Researcher: This site asks a binder to do two jobs at once. Oily and aromatic side chains need covering, while acids, lysines and exposed backbone close by need polar or charged partners. The protein is NADH-quinone oxidoreductase from Oceanithermus, and the sequence may be only one of its domains.
Target sequence: MEARMKQERLYDEDVYTVHPEDYRALCERLAAEGYDFPRAISGIDMGYGLRVTLQLTRMKDLAKVTVRTDVPYDNPVVPSVTDLWPGVEWYEREAYDMLGLRFEGHPDLRRILLEDEWALHPLLKRYDTGGYPVPGWEPKPWPDPEPWAPPPPPEPEETGEANEGGEAS
Starting binder, a 74-residue minibinder: MKEAYARMTPAQRQMLLGFLYALIENEPEDREKVLRVLDEAEEAVPDTEEGRPERERIRAYRERARELIREARQ

Predicted starting complex, target first:
């Protein structure tokens, strides 16, 4: 079992941040667990790479989950999940159109907002609103620890006597 | 982006504005660029009563972005 997935509980949902090679397998697992309603797929330019965010609801009990995966700029590829949730077809095209994210296996990956004559993906940080390079822009270094790295175990707390580990809530 | 926005259907405009709003909320470093895109989108909307709700939505997104920029500076 490879430690390439971070799972956290944020407010009212589970959030998974996974290595891109594990994204498809996690999505297949979640589909099998009954997560049947894709609220969105979105993309964000993180400054070091691109983040795909998939938001799902299991309509049986309204449980929510978010899946994130980060890819480098020079290989911005994740598997498509249109075969699991057809409703994401346009979301994947939007992320491709705006940011250049490529969804492997998508049945018709093409621009949906901009015309094909646009050479570039204008919401990348490296470009201005017209699609021209921003002079002097450079990427941030890839994160350390990586986005999918599990958090380290908590260290024993140096409380001075009162608070044992802070495990309350 | 003005000419591109002008050619979009209402459904395409809703998609773009939703994408931009997610950036406003989730990516502080994109807020200034999103403001510029919203300015260009507003310029593409005719100055008519039919266009007023769309211009007001665009303005509301800009105000949200400016609010978040101010909060980050505190």
């Amino acid at each position: 079992m490879e430690a390439r997935m971070k799972q956290e509980r944020l407010y009212d949902e589970d959030v998974y941040t996974v290595h891109p090679e594990d994204y498809r397998a996690l999505c297949e697992r979640l589909a099998a667990e009954g997560y049947d309603f894709p609220r969105a797929i979105s993309g964000i330019d993180m400054g070091y790479g691109l983040r795909v965010t998939l938001q799902l609801t299991r309509m049986k009990d309204l449980a929510k989950v978010t899946v994130r995966t980060d890819v480098p700029y020079d290989n911005p590829v994740v598997p498509s999940v249109t075969d699991l949730w057809p409703g994401v077809e346009w979301y994947e095209r939007e992320a491709y159109d705006m940011l250049g994210l490529r969804f492997e296996g998508h049945p018709d990956l093409r621009r949906i907002l901009l015309e094909d004559e646009w050479a570039l993906h204008p919401l990348l940080k490296r470009y201005d609103t017209g699609g021209y390079p921003v002079p002097g822009w450079e990427p941030k270094p890839w994160p350390d620890p990586e986005p999918w790295a599990p958090p380290p175990p908590p260290e024993p707390e140096e409380t001075g006597e009162a608070n044992e580990g802070g495990e309350a809530s | 982006m003005k000419e591109a926005y002008a050619r979009m259907t209402p459904a395409q405009r809703q998609m773009l504005l939703g994408f931009l709003y997610a950036l406003i909320e989730n990516e502080p470093e994109d807020r200034e660029k999103v403001l510029r895109v919203l300015d260009e989108a507003e310029e593409a909307v005719p100055d008519t009563e039919e266009g007023r709700p769309e211009r007001e939505r665009i303005r509301a997104y800009r105000e949200r972005a400016r609010e978040l920029i101010r909060e980050a500076r505190q």
Structures and binding effects alike are computed here; none is measured.

Modeller: In the starting model, the binder's helix 2 covers the target's Trp90, Glu94, Met98, Leu113 and Leu123, while helix 3 runs past Lys125, Thr129 and Lys140. Binder Arg7, on helix 1, forms a salt bridge with target Glu115. This design is the first running best.

Researcher: Start on helix 3. Asp30 has a salt bridge with the target's Lys125, and Arg36 only grazes Thr129. Suppose Asp30Ala/Arg36Glu were present. Would this binder be predicted to become a poorer binder of the target?

Modeller: Yes, a far poorer one by prediction, so the running best stays. The model no longer places this mutant with confidence, so its new contacts can't be read. Alanine has no charge to offer Lys125, which may matter, but Arg36 changes sign in the same mutant and the two effects can't be separated.

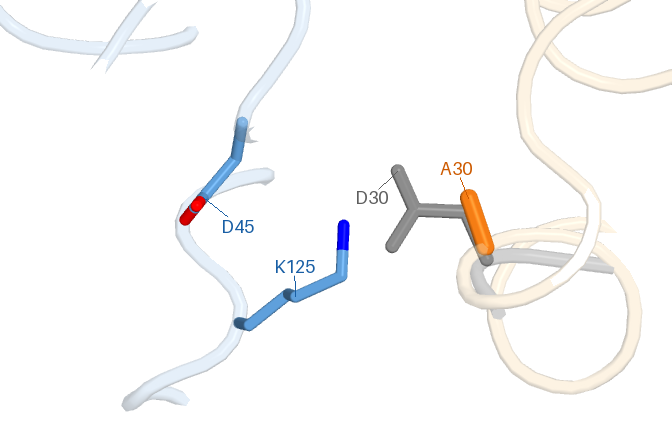
Close-up of Asp30Ala, old side chain gray, new one orange and target residues Asp45 and Lys125 blue, with the variant laid onto the earlier design's pose. Here and below, any dashes link polar atoms that lie close in one sampled model; the text counts only contacts that most of the models share.

Researcher: One position earlier on helix 3, Glu29 lies along Lys125 and forms a salt bridge with Lys140, both on the target. Does the Glu29Ile variant show enhanced predicted affinity over the running best?

Modeller: No, strongly diminished in the prediction, and the mutation is dropped. Ile29 merely brushes target Ile44. Binder Glu27 also loses its contact and salt bridge with Lys125, and Phe19 trades Leu99 for Ala95. The likely reason is charge: isoleucine can't pair with a lysine.

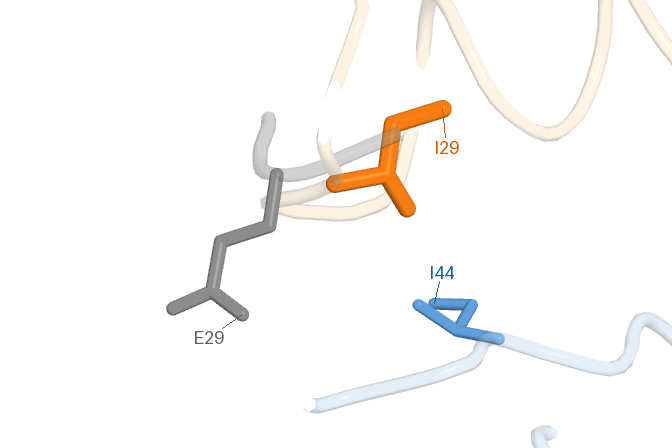
Close-up of Glu29Ile, with the target's Ile44 drawn and the old binder laid onto the new pose.

Researcher: Now helix 2. Met15 sits against the target's Trp90, Glu94, Ile112 and Leu113, and Phe19 against Glu94, Met98, Leu99 and Leu123. Could you possibly give me your verdict on Met15Leu/Phe19Gln: a help, a hindrance, or neither for predicted binding?

Modeller: A help, by prediction, and this mutant becomes the running best. Leu15 keeps Trp90, Glu94 and Ile112, and adds Tyr91 while losing Leu113. Gln19 gives up Met98, Leu99 and Leu123, but its side chain hydrogen-bonds to the backbone of Gly43 and it still touches Glu94. Nearby, Ala11 now meets Trp90 and Leu23 meets Leu123, while Met1 leaves Trp118. A polar side chain may suit the exposed backbone at Gly43 better than a greasy ring, though the gain belongs to the pair.

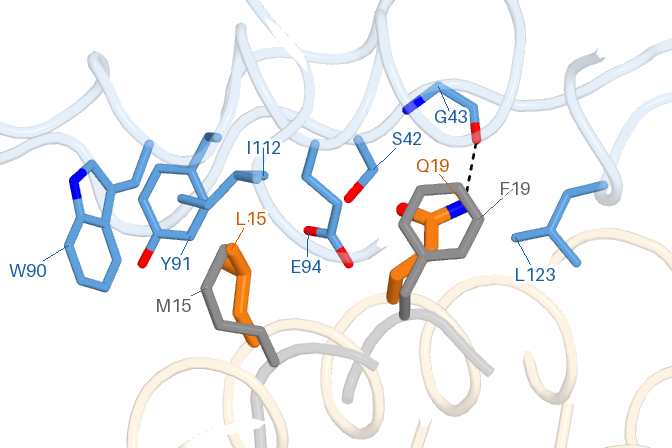
Close-up of Met15Leu/Phe19Gln, with the target's Ser42, Gly43, Trp90, Tyr91, Glu94, Ile112 and Leu123 drawn.

Researcher: With Leu15 and Gln19 in place, move along helix 3 to Glu40, which hydrogen-bonds to the target's Thr129. Can you please tell me, is the Glu40Ile variant predicted to be better, worse, or the same as the running best?

Modeller: Worse, in the prediction, so Glu40 stays. Ile40 just skims Thr129 and the hydrogen bond is gone. An isoleucine side chain has no polar group with which to replace it, which probably explains the drop.

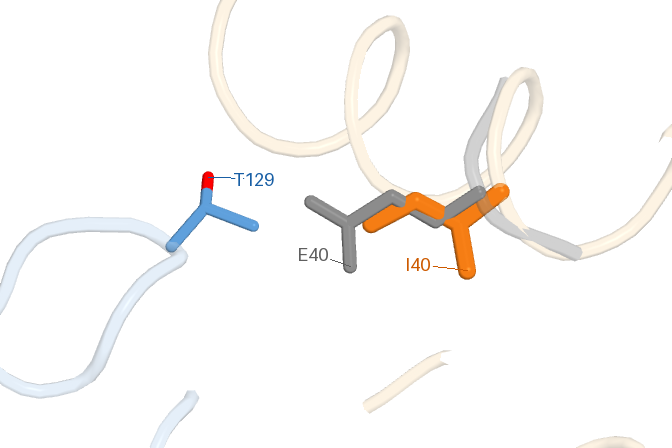
Close-up of Glu40Ile, with the target's Thr129 drawn.

Researcher: The next mutant spans two helices. On helix 2, Gln19 holds the Gly43 backbone and touches Glu94. On helix 3, the Lys33 side chain hydrogen-bonds to the backbone of Pro122, Leu124 and Tyr127 and lies against Asp128 and Thr129. Rate Gln19Asn/Lys33Asn for predicted binding: helps, hurts, or neutral?

Modeller: Hurts, and badly, according to the model. The running best is unchanged. No reliable placement of the binder comes out, so there are no new contacts to describe. Asparagine is shorter than either original and lacks lysine's charge, so both sites may suffer; this mutant can't say which matters more.

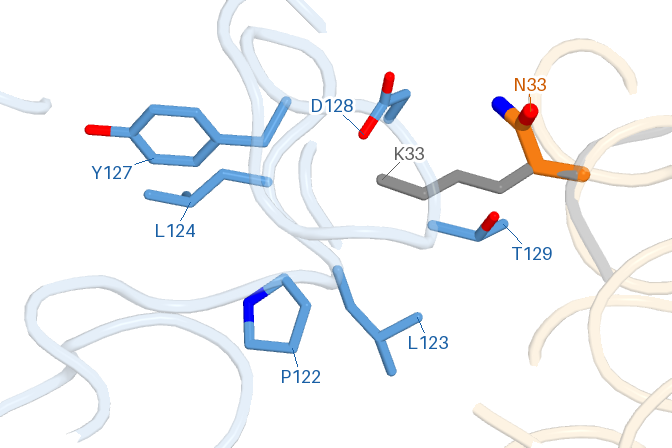
Close-up of Lys33Asn, with the target's Pro122, Leu123, Leu124, Tyr127, Asp128 and Thr129 drawn and the variant laid onto the earlier design's pose.

Researcher: Leu16, on helix 2, rests on the target's Leu113. Glu27, in the loop before helix 3, touches Ile44 and forms a salt bridge with Lys125. Suppose Leu16Tyr/Glu27Arg were present. Would this binder become a poorer binder, as predicted?

Modeller: Yes, a much poorer one in the computed ranking, and neither mutation is kept. The predicted pose is too uncertain to give contacts. Arg27 would put a positive charge where an acid had faced Lys125, a plausible source of repulsion. Tyr16 is also bulkier than leucine, and the two mutations were never tried apart.

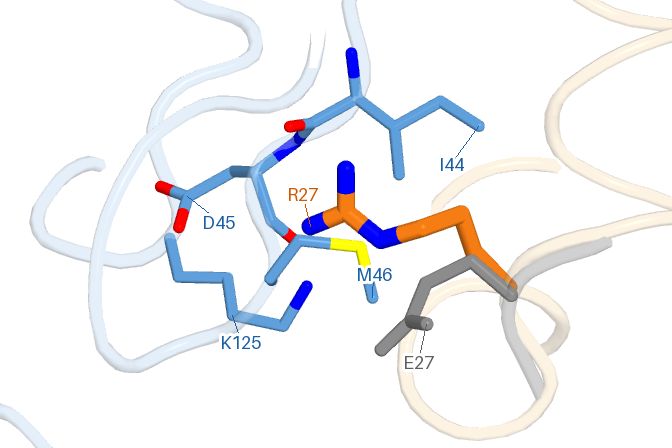
Close-up of Glu27Arg, with the target's Ile44, Asp45, Met46 and Lys125 drawn and the variant laid onto the earlier design's pose.

Researcher: Then take Lys33 by itself, with its hydrogen bonds to the backbone of Pro122, Leu124 and Tyr127 and its contacts with Asp128 and Thr129. Does the Lys33Ile variant show enhanced predicted affinity over the running best?

Modeller: No, greatly diminished by prediction, so Lys33 remains. Confidence in the pose collapses again, this time with one mutation to answer for it. Isoleucine has neither the charge nor the hydrogen-bonding ability of lysine, and this stretch of target appears to need them.

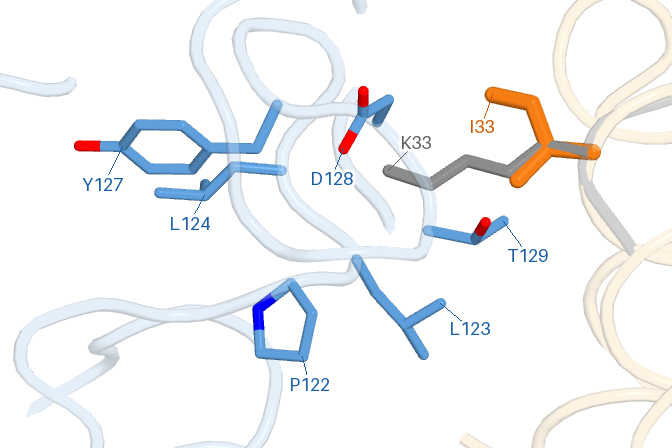
Close-up of Lys33Ile, with the target's Pro122, Leu123, Leu124, Tyr127, Asp128 and Thr129 drawn and the variant laid onto the earlier design's pose.

Researcher: Back on helix 2, Ala22 does little more than brush the target's Ser42. Could you possibly give me your verdict on Ala22Val: a help, a hindrance, or neither for predicted binding?

Modeller: A help, the model predicts, and Val22 joins Leu15 and Gln19 in the running best. It now sits firmly against Ser42 and reaches Ile44 as well. The modest increase in nonpolar size probably fills space that alanine left open.

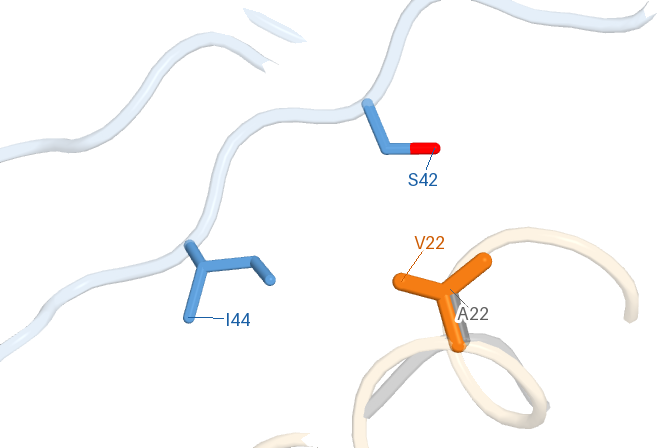
Close-up of Ala22Val, with the target's Ser42 and Ile44 drawn.

Researcher: Two charged residues on helix 3 change together in the next mutant: Asp30, paired with Lys125, and Lys33, bound to the backbone of Pro122, Leu124 and Tyr127 and resting on Asp128 and Thr129. Can you please tell me, is the Asp30Ser/Lys33Glu variant predicted to be better, worse, or the same as the running best?

Modeller: Worse, by a wide margin in the prediction, so both originals stay. The model can't settle on a pose. Serine removes the charge facing Lys125, and Glu33 would bring a negative charge close to Asp128. Lys33Ile already shows that losing this lysine alone can be enough, so the share due to Asp30 stays open.

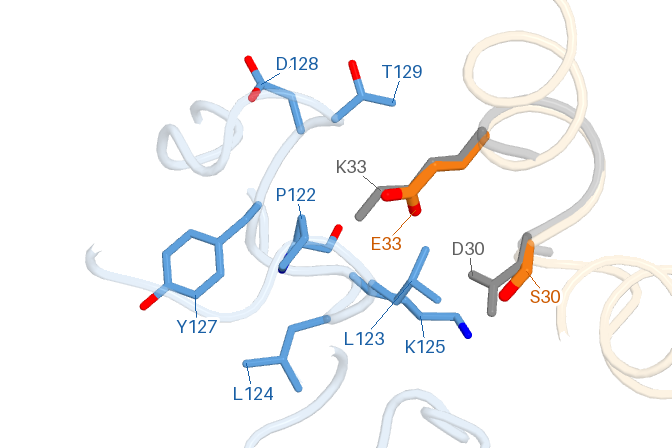
Close-up of Asp30Ser/Lys33Glu, with the target's Pro122, Leu123, Leu124, Lys125, Tyr127, Asp128 and Thr129 drawn and the variant laid onto the earlier design's pose.

Researcher: At the start of helix 2, the Gln12 side chain hydrogen-bonds to the backbone of the target's Ile112 and rests on Leu113. Rate Gln12Glu for predicted binding: helps, hurts, or neutral?

Modeller: Hurts, by prediction, though the pose survives. Gln12 is retained. Glu12 still rests on Leu113 but loses the hydrogen bond to Ile112. The two side chains are nearly the same size, so the swap of a neutral amide for a charged acid is the likely cause.

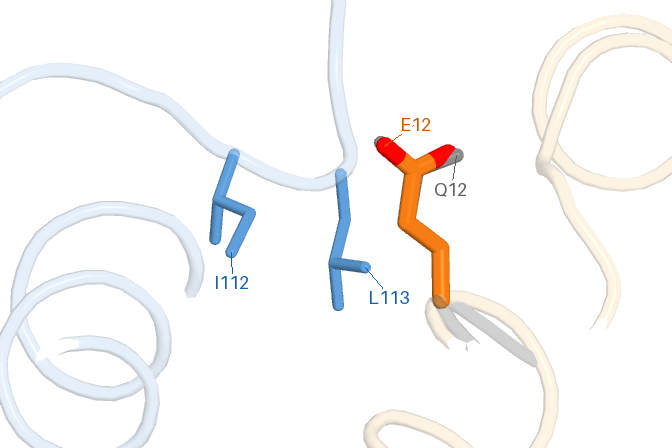
Close-up of Gln12Glu, with the target's Ile112 and Leu113 drawn.

Researcher: Now Gln12, with those same contacts, changes alongside Leu15, which lies against the target's Trp90, Tyr91, Glu94 and Ile112. Suppose Gln12Ile/Leu15Asp were present. Would this binder become a poorer binder, as predicted?

Modeller: Yes, a far poorer one in the model's ranking, and the running best stands. The binder has no dependable placement. Asp15 would set a charge among aromatic rings and beside the acidic Glu94, which looks unfavorable, but Ile12 also gives up a polar side chain, so the blame is shared.

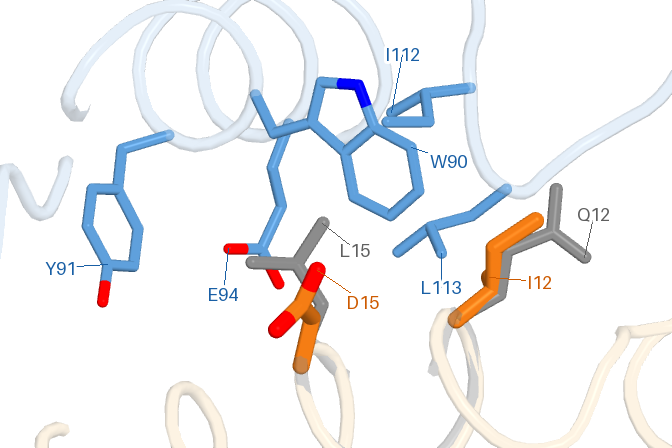
Close-up of Gln12Ile/Leu15Asp, with the target's Trp90, Tyr91, Glu94, Ile112 and Leu113 drawn and the variant laid onto the earlier design's pose.

Researcher: Asp30 has so far changed only in company. Alone, with its salt bridge to Lys125 at stake, does the Asp30His variant show enhanced predicted affinity over the running best?

Modeller: No, severely diminished by prediction, so Asp30 stays. The pose can't be trusted, and here a single mutation is responsible. Histidine can't supply the negative charge that pairs with Lys125, the simplest explanation.

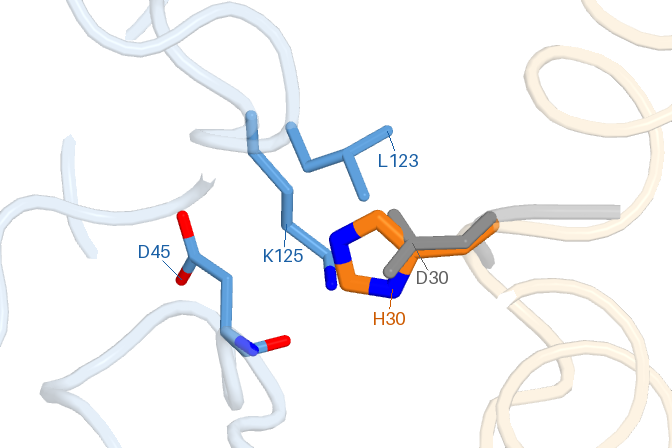
Close-up of Asp30His, with the target's Asp45, Leu123 and Lys125 drawn and the variant laid onto the earlier design's pose.

Researcher: Glu29 touches Lys125 and pairs with Lys140. Could you possibly give me your verdict on Glu29Asp: a help, a hindrance, or neither for predicted binding?

Modeller: Neither, really; the model ranks it about level, and the running best keeps Glu29. Asp29 holds the salt bridge with Lys140 but loses touch with Lys125. Keeping the negative charge seems to matter more here than the extra length.

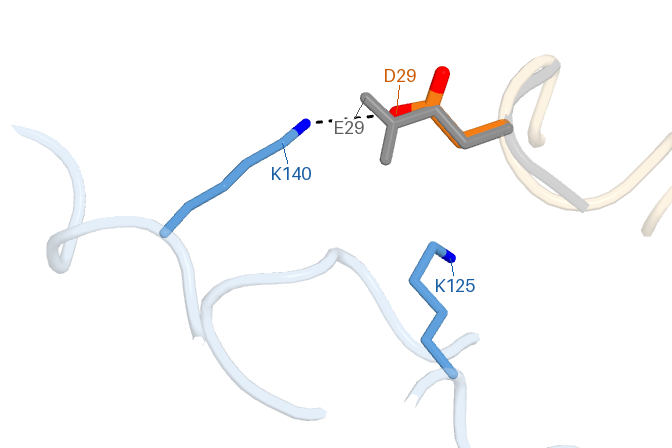
Close-up of Glu29Asp, with the target's Lys125 and Lys140 drawn.

Researcher: Two helix 2 neighbors now: Gln19, bound to the Gly43 backbone and touching Glu94, and Leu20, lying on Leu123. Can you please tell me, is the Gln19Met/Leu20Val variant predicted to be better, worse, or the same as the running best?

Modeller: Worse, by prediction, and neither mutation is carried forward. Met19 gains Met98, Leu99 and Leu123 and keeps Glu94, but the Gly43 hydrogen bond disappears. Val20 has no lasting contact with the target, and Leu23 loses Leu123. The extra greasy contacts may not repay those losses, though the two mutations can't be judged separately.

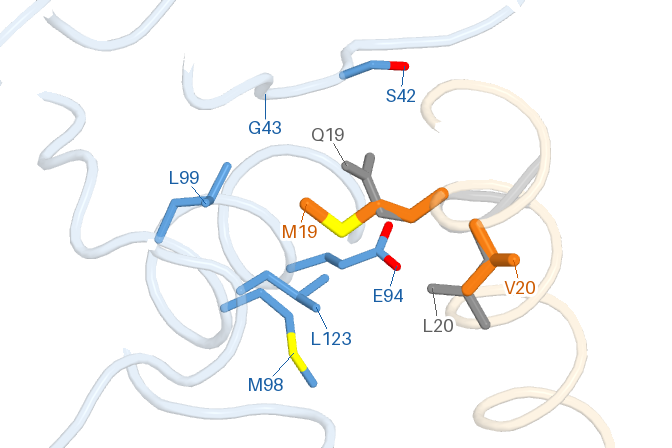
Close-up of Gln19Met/Leu20Val, with the target's Ser42, Gly43, Glu94, Met98, Leu99 and Leu123 drawn.

Researcher: Gln19, with its Gly43 and Glu94 contacts, also changes together with Glu29, which touches Lys125 and pairs with Lys140. Rate Gln19Leu/Glu29Val for predicted binding: helps, hurts, or neutral?

Modeller: Hurts, heavily in the prediction, leaving the running best as it was. No trustworthy pose emerges. Both replacements are nonpolar, so neither can make the polar contact it replaces. Glu29Ile failed similarly by itself, so Val29 may account for much of this, but that remains a guess.

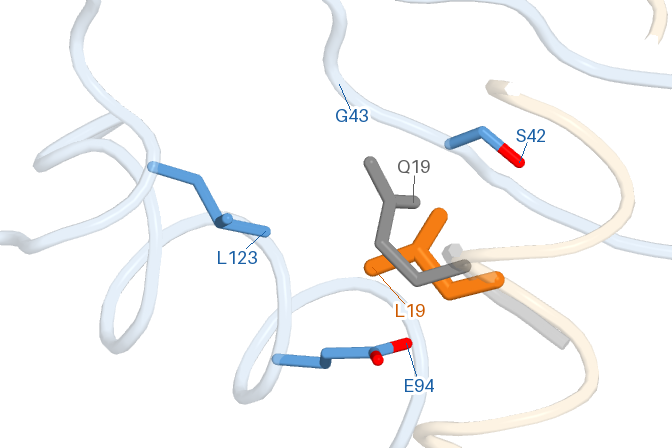
Close-up of Gln19Leu, with the target's Ser42, Gly43, Glu94 and Leu123 drawn and the variant laid onto the earlier design's pose.

Researcher: Which design is the overall best, then?

Modeller: The one carrying Met15Leu/Phe19Gln/Ala22Val, predicted to be far better than the starting binder, with a confidently modelled interface.
Final design: MKEAYARMTPAQRQLLLGQLYVLIENEPEDREKVLRVLDEAEEAVPDTEEGRPERERIRAYRERARELIREARQ

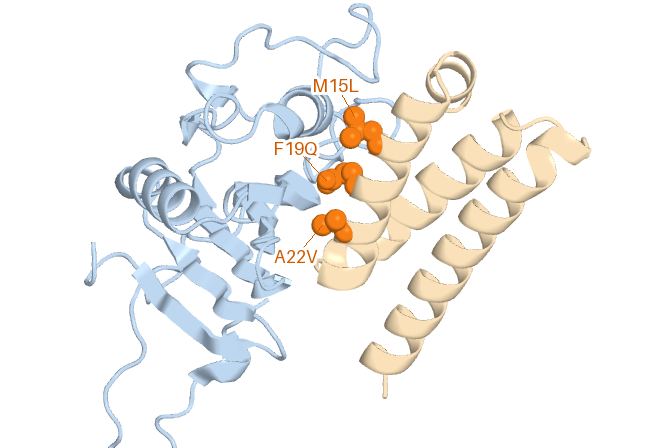
The whole final complex, target pale blue and binder pale orange, with the side chains that differ from the start shown as orange spheres.

Researcher: What does this target want from a binder?

Modeller: The predictions favor charge on helix 3. Position 33 wants lysine: asparagine, isoleucine and glutamate all fare far worse, though only isoleucine was tried alone. Position 30 wants an acid for Lys125, and position 29 an acid for Lys140, where aspartate serves about as well as glutamate. Position 40 favors glutamate over isoleucine, to hold Thr129.

Helix 2 wants a mixture. Glutamine at 12 suits the Ile112 backbone better than glutamate does. Valine at 22 beats alanine against Ser42 and Ile44. Leucine at 15 and glutamine at 19 work as a pair beside Trp90 and Gly43, but their separate shares are unknown. Leucines at 16, 20 and 23 cover Leu113, Leu123 and Ile44; changes at 16 and 20 came only in losing pairs, and 23 was never changed. Arg7, facing Glu115, is likewise untested.

What to avoid, as far as the predictions go, is a nonpolar side chain in place of a helix 3 charge, or the loss of an acid facing Lys125. Adding greasy contact is no sure gain if it costs a hydrogen bond to the target's backbone.